Scientist: The target is an ArsR family transcriptional regulator from a Candidatus Diapherotrites archaeon: MKQIPNSLFVEFLGDYPLIRVLDFLIENRIFDYSKKDICKYADVSWNTLEDFWDGLEKNGLVTHTRKVGKANMYKLNTANPMANQLIELDKALMKQAMDKLDEHEKVKIVARSH

The starting antibody Fv, numbered sequentially along each chain, is: VH: DVQLQESGPSLVKPSQTLSLTCSVTGDSITLFGVSWIRKFPGNRLEYMGYVILFGFTGYNPSLKSRISITRDTSKNQYYLDLNSVTTEDTATYYCANNNLDYWGQGTLVTVSA VL: DIVLTQSPATLSVTPGNSVSLSCRASQSVGSSLHWYQQKSHESPRLLIKYASTLESGIPSRFRGRGRGTRFRLSINSVETEDFGMYFCQQRSSDHFTFGGGTKLEIK

Here is the predicted structure of the unmutated complex.
Amino acid sequence: MKQIPNSLFVEFLGDYPLIRVLDFLIENRIFDYSKKDICKYADVSWNTLEDFWDGLEKNGLVTHTRKVGKANMYKLNTANPMANQLIELDKALMKQAMDKLDEHEKVKIVARSH
Amino acid sequence: DVQLQESGPSLVKPSQTLSLTCSVTGDSITLFGVSWIRKFPGNRLEYMGYVILFGFTGYNPSLKSRISITRDTSKNQYYLDLNSVTTEDTATYYCANNNLDYWGQGTLVTVSA
Amino acid sequence: DIVLTQSPATLSVTPGNSVSLSCRASQSVGSSLHWYQQKSHESPRLLIKYASTLESGIPSRFRGRGRGTRFRLSINSVETEDFGMYFCQQRSSDHFTFGGGTKLEIK
Repeated sequence: MKQIPNSLFVEFLGDYPLIRVLDFLIENRIFDYSKKDICKYADVSWNTLEDFWDGLEKNGLVTHTRKVGKANMYKLNTANPMANQLIELDKALMKQAMDKLDEHEKVKIVARSH
Repeated sequence: DVQLQESGPSLVKPSQTLSLTCSVTGDSITLFGVSWIRKFPGNRLEYMGYVILFGFTGYNPSLKSRISITRDTSKNQYYLDLNSVTTEDTATYYCANNNLDYWGQGTLVTVSA
Repeated sequence: DIVLTQSPATLSVTPGNSVSLSCRASQSVGSSLHWYQQKSHESPRLLIKYASTLESGIPSRFRGRGRGTRFRLSINSVETEDFGMYFCQQRSSDHFTFGGGTKLEIK
């Protein structure tokens, strides 16, 4: 069992198998992966991934890229508007967290001046 | 700020389908999904399943053959259907949001002849 | 299924004293272990997420720790409002499970 770091995406949407897979694919959207690799890195069982994989393909959230040996490779479909909205949500969560940090630094500076 | 409330029959006969509704009000940004949980006599909790983004579901393996969780986003309502109930399904049923930090008040469902 | 075993089943304490509740998992759940409180006639309430992160609005006398298979919830200086049931829950596997609970009652 791997220690899963706190992802703002997972914390906001909920720690569910589907959300863990989407979080992984968004974070690693430049690369493609086999379903086996996705299970490994998103910490989701094969049977559970198979339960929702067809839905991911039907909604156009993932796209097949190539075949490497016997393995089919997939990645987040960044041409899909819904996938782009998920990416923008992830960015917005990061920006909100960074803005809160800036607020704490401002308060700290003001308090030191007094 | 999210409020959830369970509704449906309090008495169901064996072999029938138990159908419950979760009505959600409040901030829509926290409405990405609903979970169903039940509490048996004797204070044991059981996670039943969820429906989340894009209508994706996940079900407790022991219930998978007879459970259905659905939603109607236009009504902000989520539904639990449990088929072929027995007295062992007598429990208090809760709905909760995606992070299980907001819960409904619970509804007791008794399965009895 | 990952089985969560909570102990003790019942814990009697005088207000003002501190207590520690145990949750043991049948296999590693990493840090994906959460704590809930349920008082009589109320719905469960999230106390601690990811083993040690205190939920907003929860008093600082509550503290969670642990990883892997062994987890504890501590309450420093128990107050009368703390009596009730406490449950652990894991979400590391594809099937989420709850522990059997610990009842915290007045001694």

How does it sit?

Colleague: Every structure and change in binding here is a computed prediction, not a measurement. I call binder residues heavy or light; all others are the target's. Heavy I52, L53, F54 and F56 cover a hydrophobic patch including L13, L18, I19, L61 and L86. Both chains surround Y16, and the light chain makes polar contacts with D15, R20, S45 and T48.

Scientist: With that as the current lead, what do heavy Y50R, heavy L53F and light D94S do?

Colleague: Heavy Y50 rests against Y16, and heavy L53 against L13 and I19. Light D94 forms a salt bridge with R20 and hydrogen bonds with S45 and T48. The modelled interaction gets much weaker, with no reliable pose. Burying arginine's charge beside Y16 may contribute.

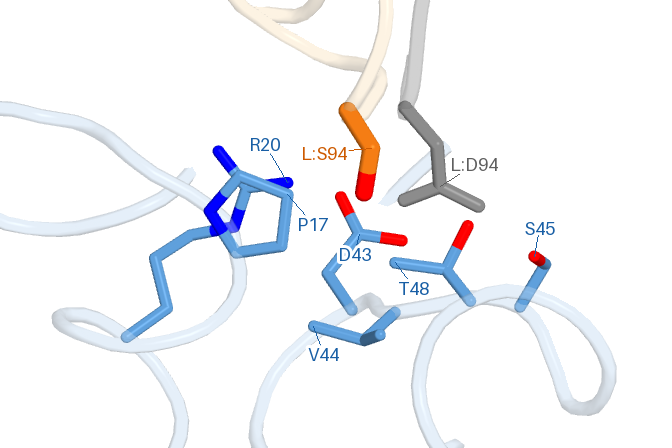
Light D94S, overlaid on the earlier pose, with the old side chain gray, the new one orange and target residues including R20, S45 and T48 blue. These views use one predicted model apiece and draw its polar contacts as dashes; the text follows the consensus of the predictions, so the two can differ.

Scientist: What about heavy N99G with light D94H?

Colleague: Heavy N99 hydrogen-bonds to the E11 backbone, while light D94 pairs with R20. This candidate's modelled interaction is far weaker. Its placement is too uncertain to blame either substitution.

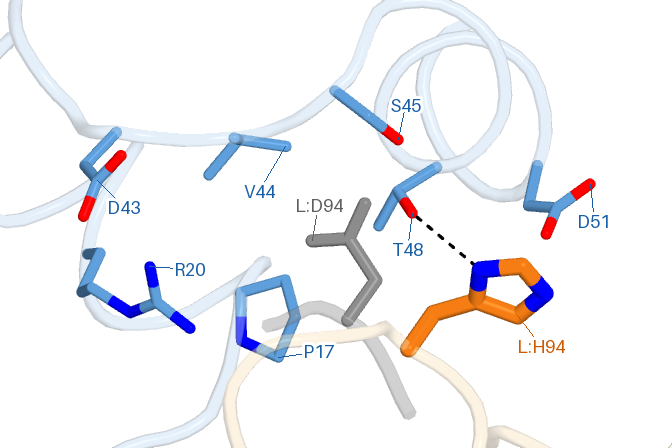
Light D94H near target R20, S45 and T48.

Scientist: And light R91G with light F96L?

Colleague: The backbone of light R91 bonds to R20, and light F96 lies against Y16. The modelled interaction weakens sharply. No dependable pose emerges, though glycine might loosen the loop and leucine might cover Y16 less well.

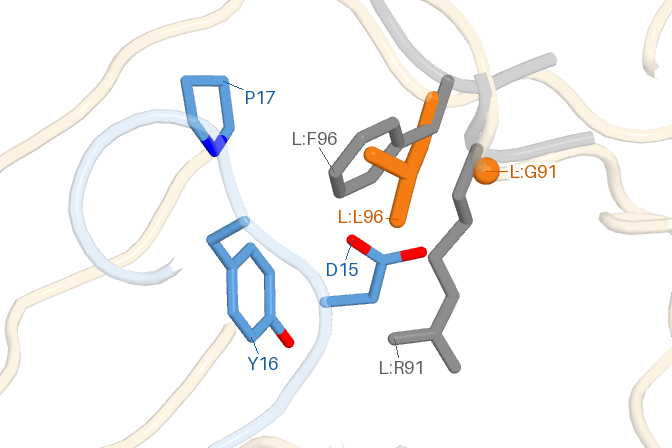
Light R91G and F96L near target D15, Y16 and P17.

Scientist: Suppose we add tyrosines, through light G30Y and light R91Y?

Colleague: Light G30 has no consistent contact, and light R91 has that backbone bond. The result is a much weaker modelled interaction, without a trustworthy structure to explain it.

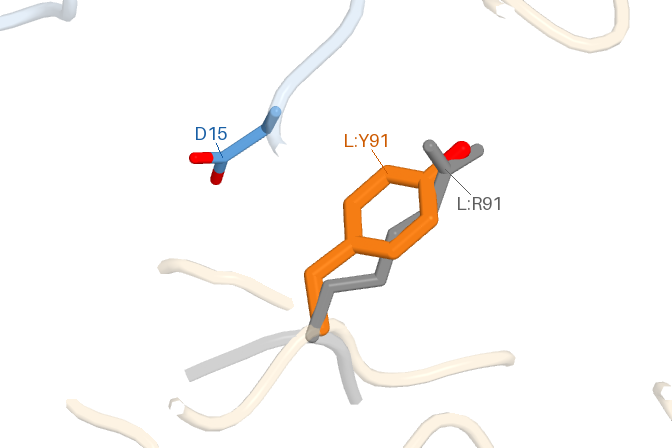
Light R91Y near target D15.

Scientist: How do heavy F56L, light S28L and light S31T fare?

Colleague: Heavy F56 nestles among L18, F52, G55 and L56; light S28 and S31 only graze M1 and Q3, respectively. The modelled interaction gets weaker. Heavy L56 keeps only L18, heavy F54 loses L61, and neither new light residue holds a contact. Leucine probably fills the patch less fully than the ring, although that substitution isn't isolated.

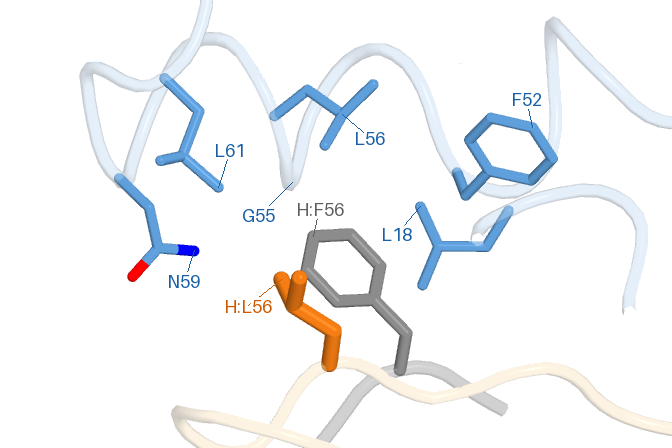
Heavy F56L among target L18, F52, G55 and L56.

Scientist: What happens with heavy Y50L, heavy L53P and light Y50A?

Colleague: Heavy Y50 meets Y16, heavy L53 meets L13 and I19, and light Y50 hydrogen-bonds to D15. The modelled interaction becomes far weaker, and the pose is unresolved. Alanine's side chain cannot make that bond, and proline may distort the heavy loop.

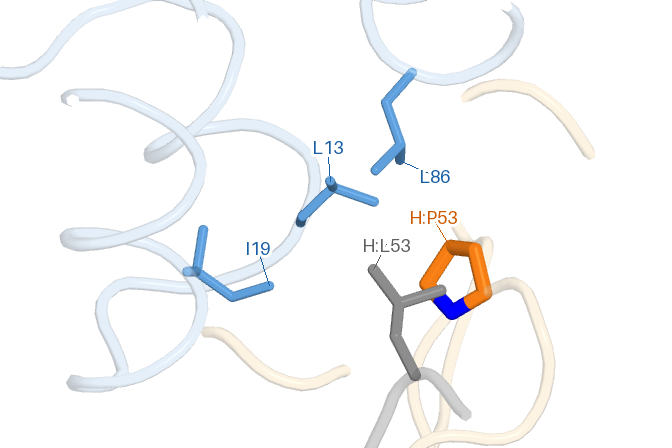
Heavy L53P near target L13, I19 and L86.

Scientist: And heavy F32K, Y50L and N99K together?

Colleague: Heavy F32 leans on F12 and L13, heavy Y50 on Y16, and heavy N99 bonds to the E11 backbone. Here the modelled interaction weakens greatly. The binder has no settled position, but lysine plausibly suits the nonpolar F12 and L13 poorly.

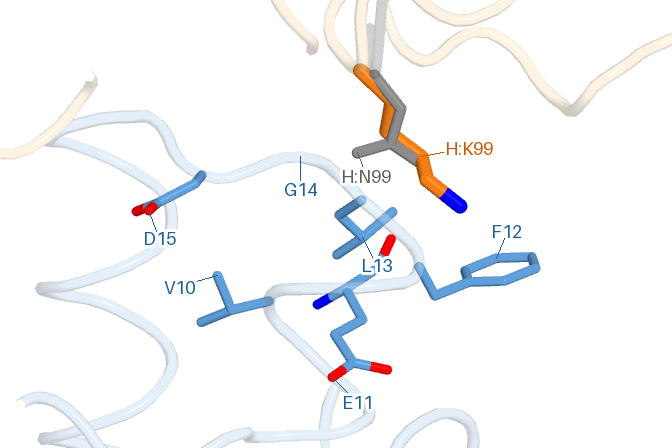
Heavy N99K, overlaid on the earlier pose, near target E11, F12 and L13.

Scientist: What of heavy N98I with light S93V and D94I?

Colleague: Heavy N98 hydrogen-bonds to the F12 and L13 backbones and contacts Y16. Light S93 brushes R20, the partner of light D94. The modelled interaction is much weaker, with no credible pose. Isoleucine's side chain cannot bond to the target backbone as asparagine's does, which may be part of the cost.

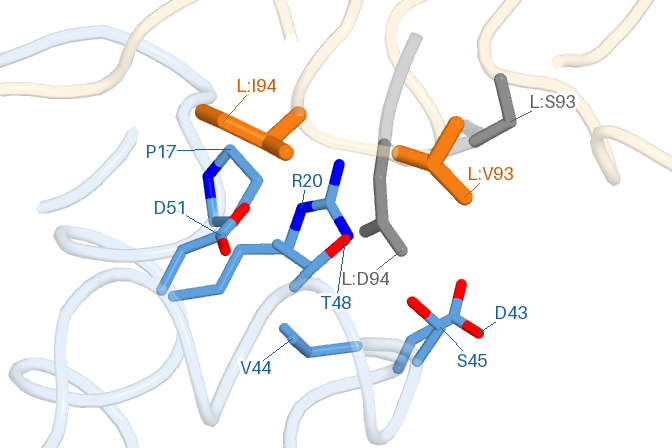
Light D94I and S93V near target R20, S45 and T48.

Scientist: How about heavy N98Y with light D94N?

Colleague: These replace the same partners of the F12 and L13 backbones and of R20, S45 and T48. The modelled interaction gets weaker. The binder adopts a different pose, with heavy Y98 against Y16 and I19, and light N94 against F52. The lost hydrogen bonds may have helped set the original orientation.

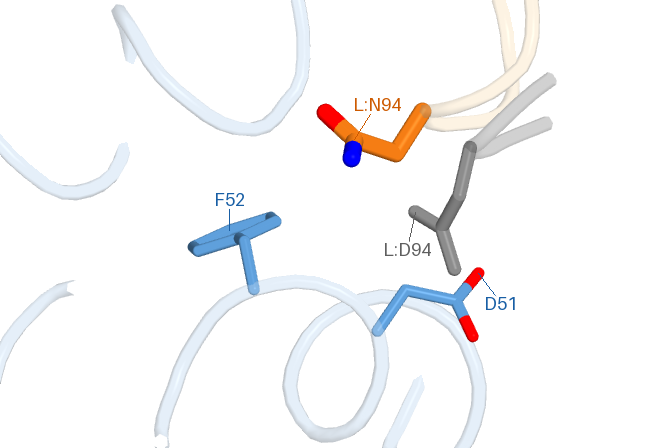
Light D94N near target D51 and F52, with the old binder overlaid on the new pose.

Scientist: What comes of heavy Y50K, heavy F54I and light D94T?

Colleague: Heavy Y50 touches Y16, heavy F54 sits against L61, M82 and L86, and light D94 has its polar network. The modelled interaction turns far weaker, leaving the pose uncertain. A charge beside Y16 or reduced hydrophobic coverage could be responsible.

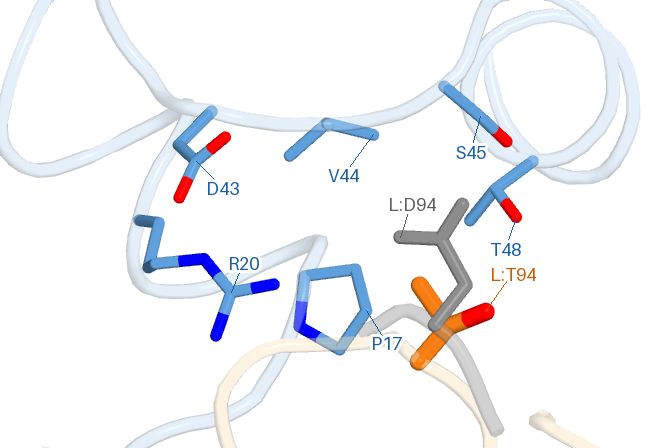
Light D94T, overlaid on the earlier pose, near target R20, S45 and T48.

Scientist: And a candidate with heavy I29L, V34L and G58L?

Colleague: Heavy I29 just skims F12, while heavy V34 and G58 make no lasting contact. The modelled interaction gets much weaker. There is no reliable pose, and the old contacts don't explain the loss; the leucines might disturb the binder's own loops.

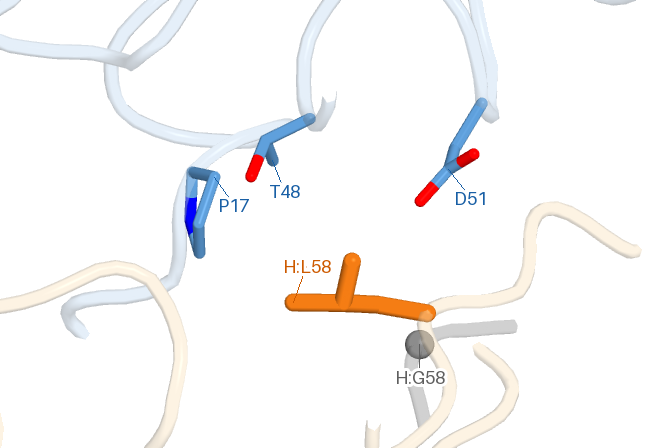
Heavy G58L near target P17, T48 and D51.

Scientist: What do heavy F54Y, heavy N97L and light R91V give?

Colleague: Heavy F54 occupies the L61, M82 and L86 patch, heavy N97 grazes Y16, and light R91's backbone bonds to R20. They give a far weaker modelled interaction and no clear placement. A hydroxyl in that nonpolar patch is one possible penalty.

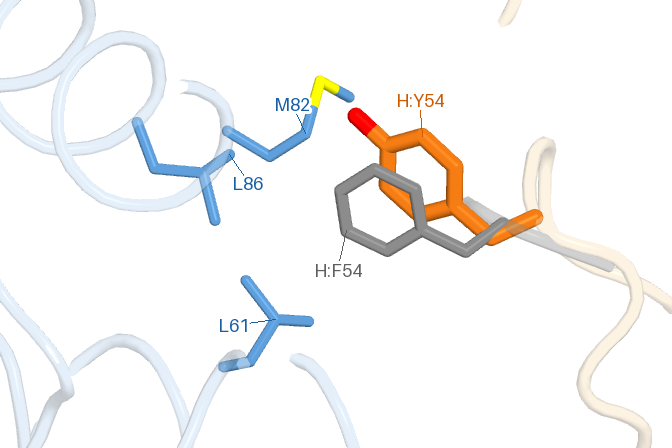
Heavy F54Y, overlaid on the earlier pose, near target L61, M82 and L86.

Scientist: How do light G30R, S32Y and D94W compare?

Colleague: Light G30 has no regular partner, light S32 scarcely reaches D15, and light D94 bonds to R20, S45 and T48. The modelled interaction gets stronger, making this the current lead. Light R30 forms a salt bridge with D43, though it also approaches the positive R20. Light Y32 lies against R20, and light W94 against T48. Elsewhere, heavy F56 gains L61, heavy N98 gains G14, and light S92's backbone bonds to R20. Together these gains apparently outweigh the aspartate's lost bonds.

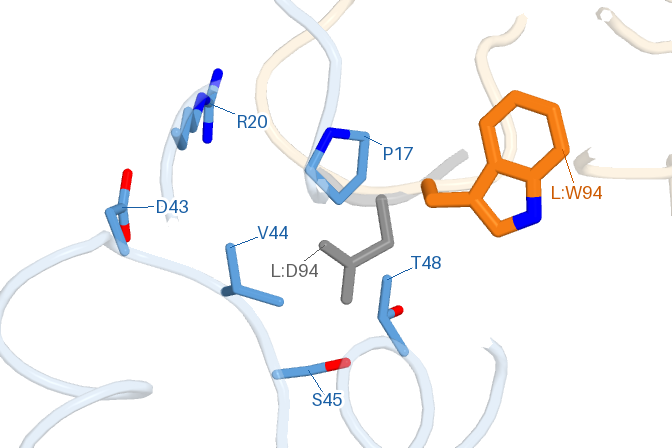
Light D94W near target R20, S45 and T48.

Scientist: Building on that, what about heavy Y50M and light S92F?

Colleague: Heavy Y50 still touches Y16, and light S92 has its new bond to R20. The modelled interaction strengthens, so both substitutions join the current lead. Heavy M50 keeps the Y16 contact, and light F92 trades the bond for packing against V44 and S45. Light Y32 gains D15, light W94 gains L18 and D51, and light R30 no longer sits close to R20. Broader packing and less repulsion probably help, but neither substitution can take sole credit.

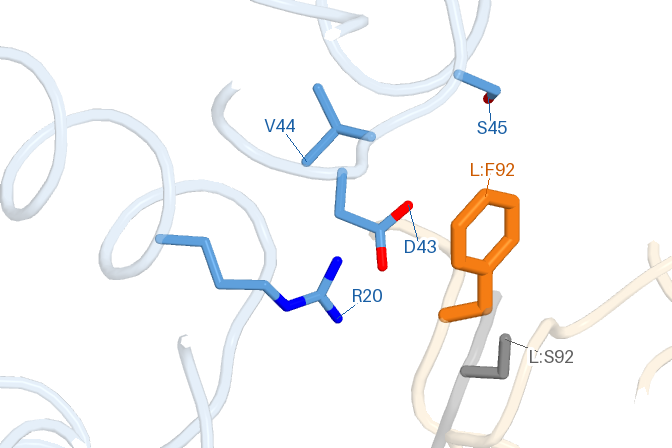
Light S92F near target R20, D43, V44 and S45.

Scientist: From there, what do light R30G, R91G and F96P do?

Colleague: Light R30 pairs with D43, light R91's backbone bonds to R20, and light F96 touches Y16. The modelled interaction gets far weaker, so the current lead stays. Light G91 and P96 keep those contacts, but the salt bridge disappears. Heavy I52 loses Y16, heavy F56 loses G55 and heavy N98 loses its packing against L13, although heavy F32 gains L89. Altered light loops may shift how the whole binder sits.

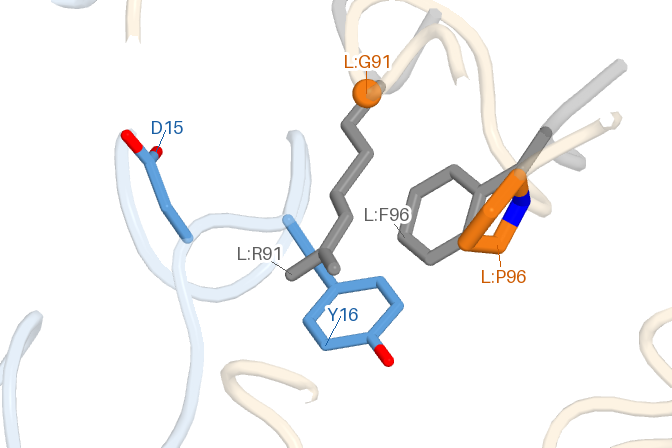
Light R91G and F96P near target D15 and Y16.

Scientist: Which design is best overall?

Colleague: The one carrying heavy Y50M and light G30R, S32Y, S92F and D94W: VH: DVQLQESGPSLVKPSQTLSLTCSVTGDSITLFGVSWIRKFPGNRLEYMGMVILFGFTGYNPSLKSRISITRDTSKNQYYLDLNSVTTEDTATYYCANNNLDYWGQGTLVTVSA VL: DIVLTQSPATLSVTPGNSVSLSCRASQSVRSYLHWYQQKSHESPRLLIKYASTLESGIPSRFRGRGRGTRFRLSINSVETEDFGMYFCQQRFSWHFTFGGGTKLEIK

Its modelled interaction is far stronger than the starting design's, and its interface is predicted with confidence.

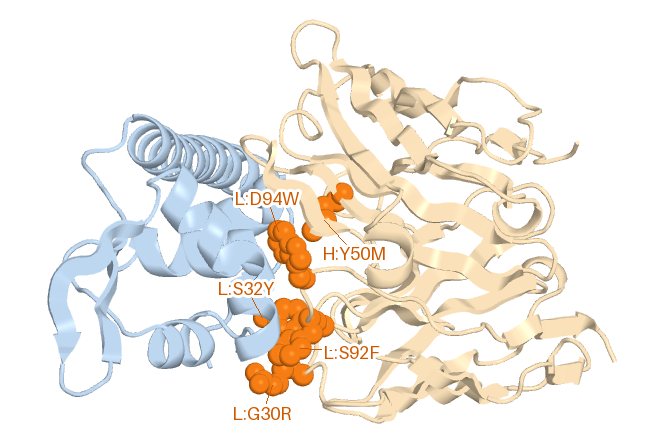
The final complex, with the target pale blue, the binder pale orange and side chains that differ from the start as orange spheres.

Scientist: So what does this target want from a binder?

Colleague: The predictions favor hydrophobic side chains at heavy 52 and 53, and phenylalanines at heavy 54 and 56, over the leucine-rich patch. Around Y16, they favor a hydrogen bond from heavy S35 and uncharged packing from heavy M50 and light F96. Heavy N98 and N99 supply small polar groups for the target backbone, while light Y50 bonds to D15 and light R91's backbone to R20.

On the light chain, they favor an arginine at 30 facing D43, together with aromatics: light Y32 against D15, R20 and D43, light F92 against V44 and S45, and light W94 against P17, L18, D51 and F52.

They disfavor candidates with positive charge at heavy 50, smaller side chains at heavy 54 or 56, or replacements of heavy N98, heavy N99 or light R91. Hydrophobicity alone is no guarantee, since leucine at heavy 50 and isoleucine at light 94 appear only in candidates predicted to bind much more weakly. Every substitution comes with others, so these preferences are inferred from combinations.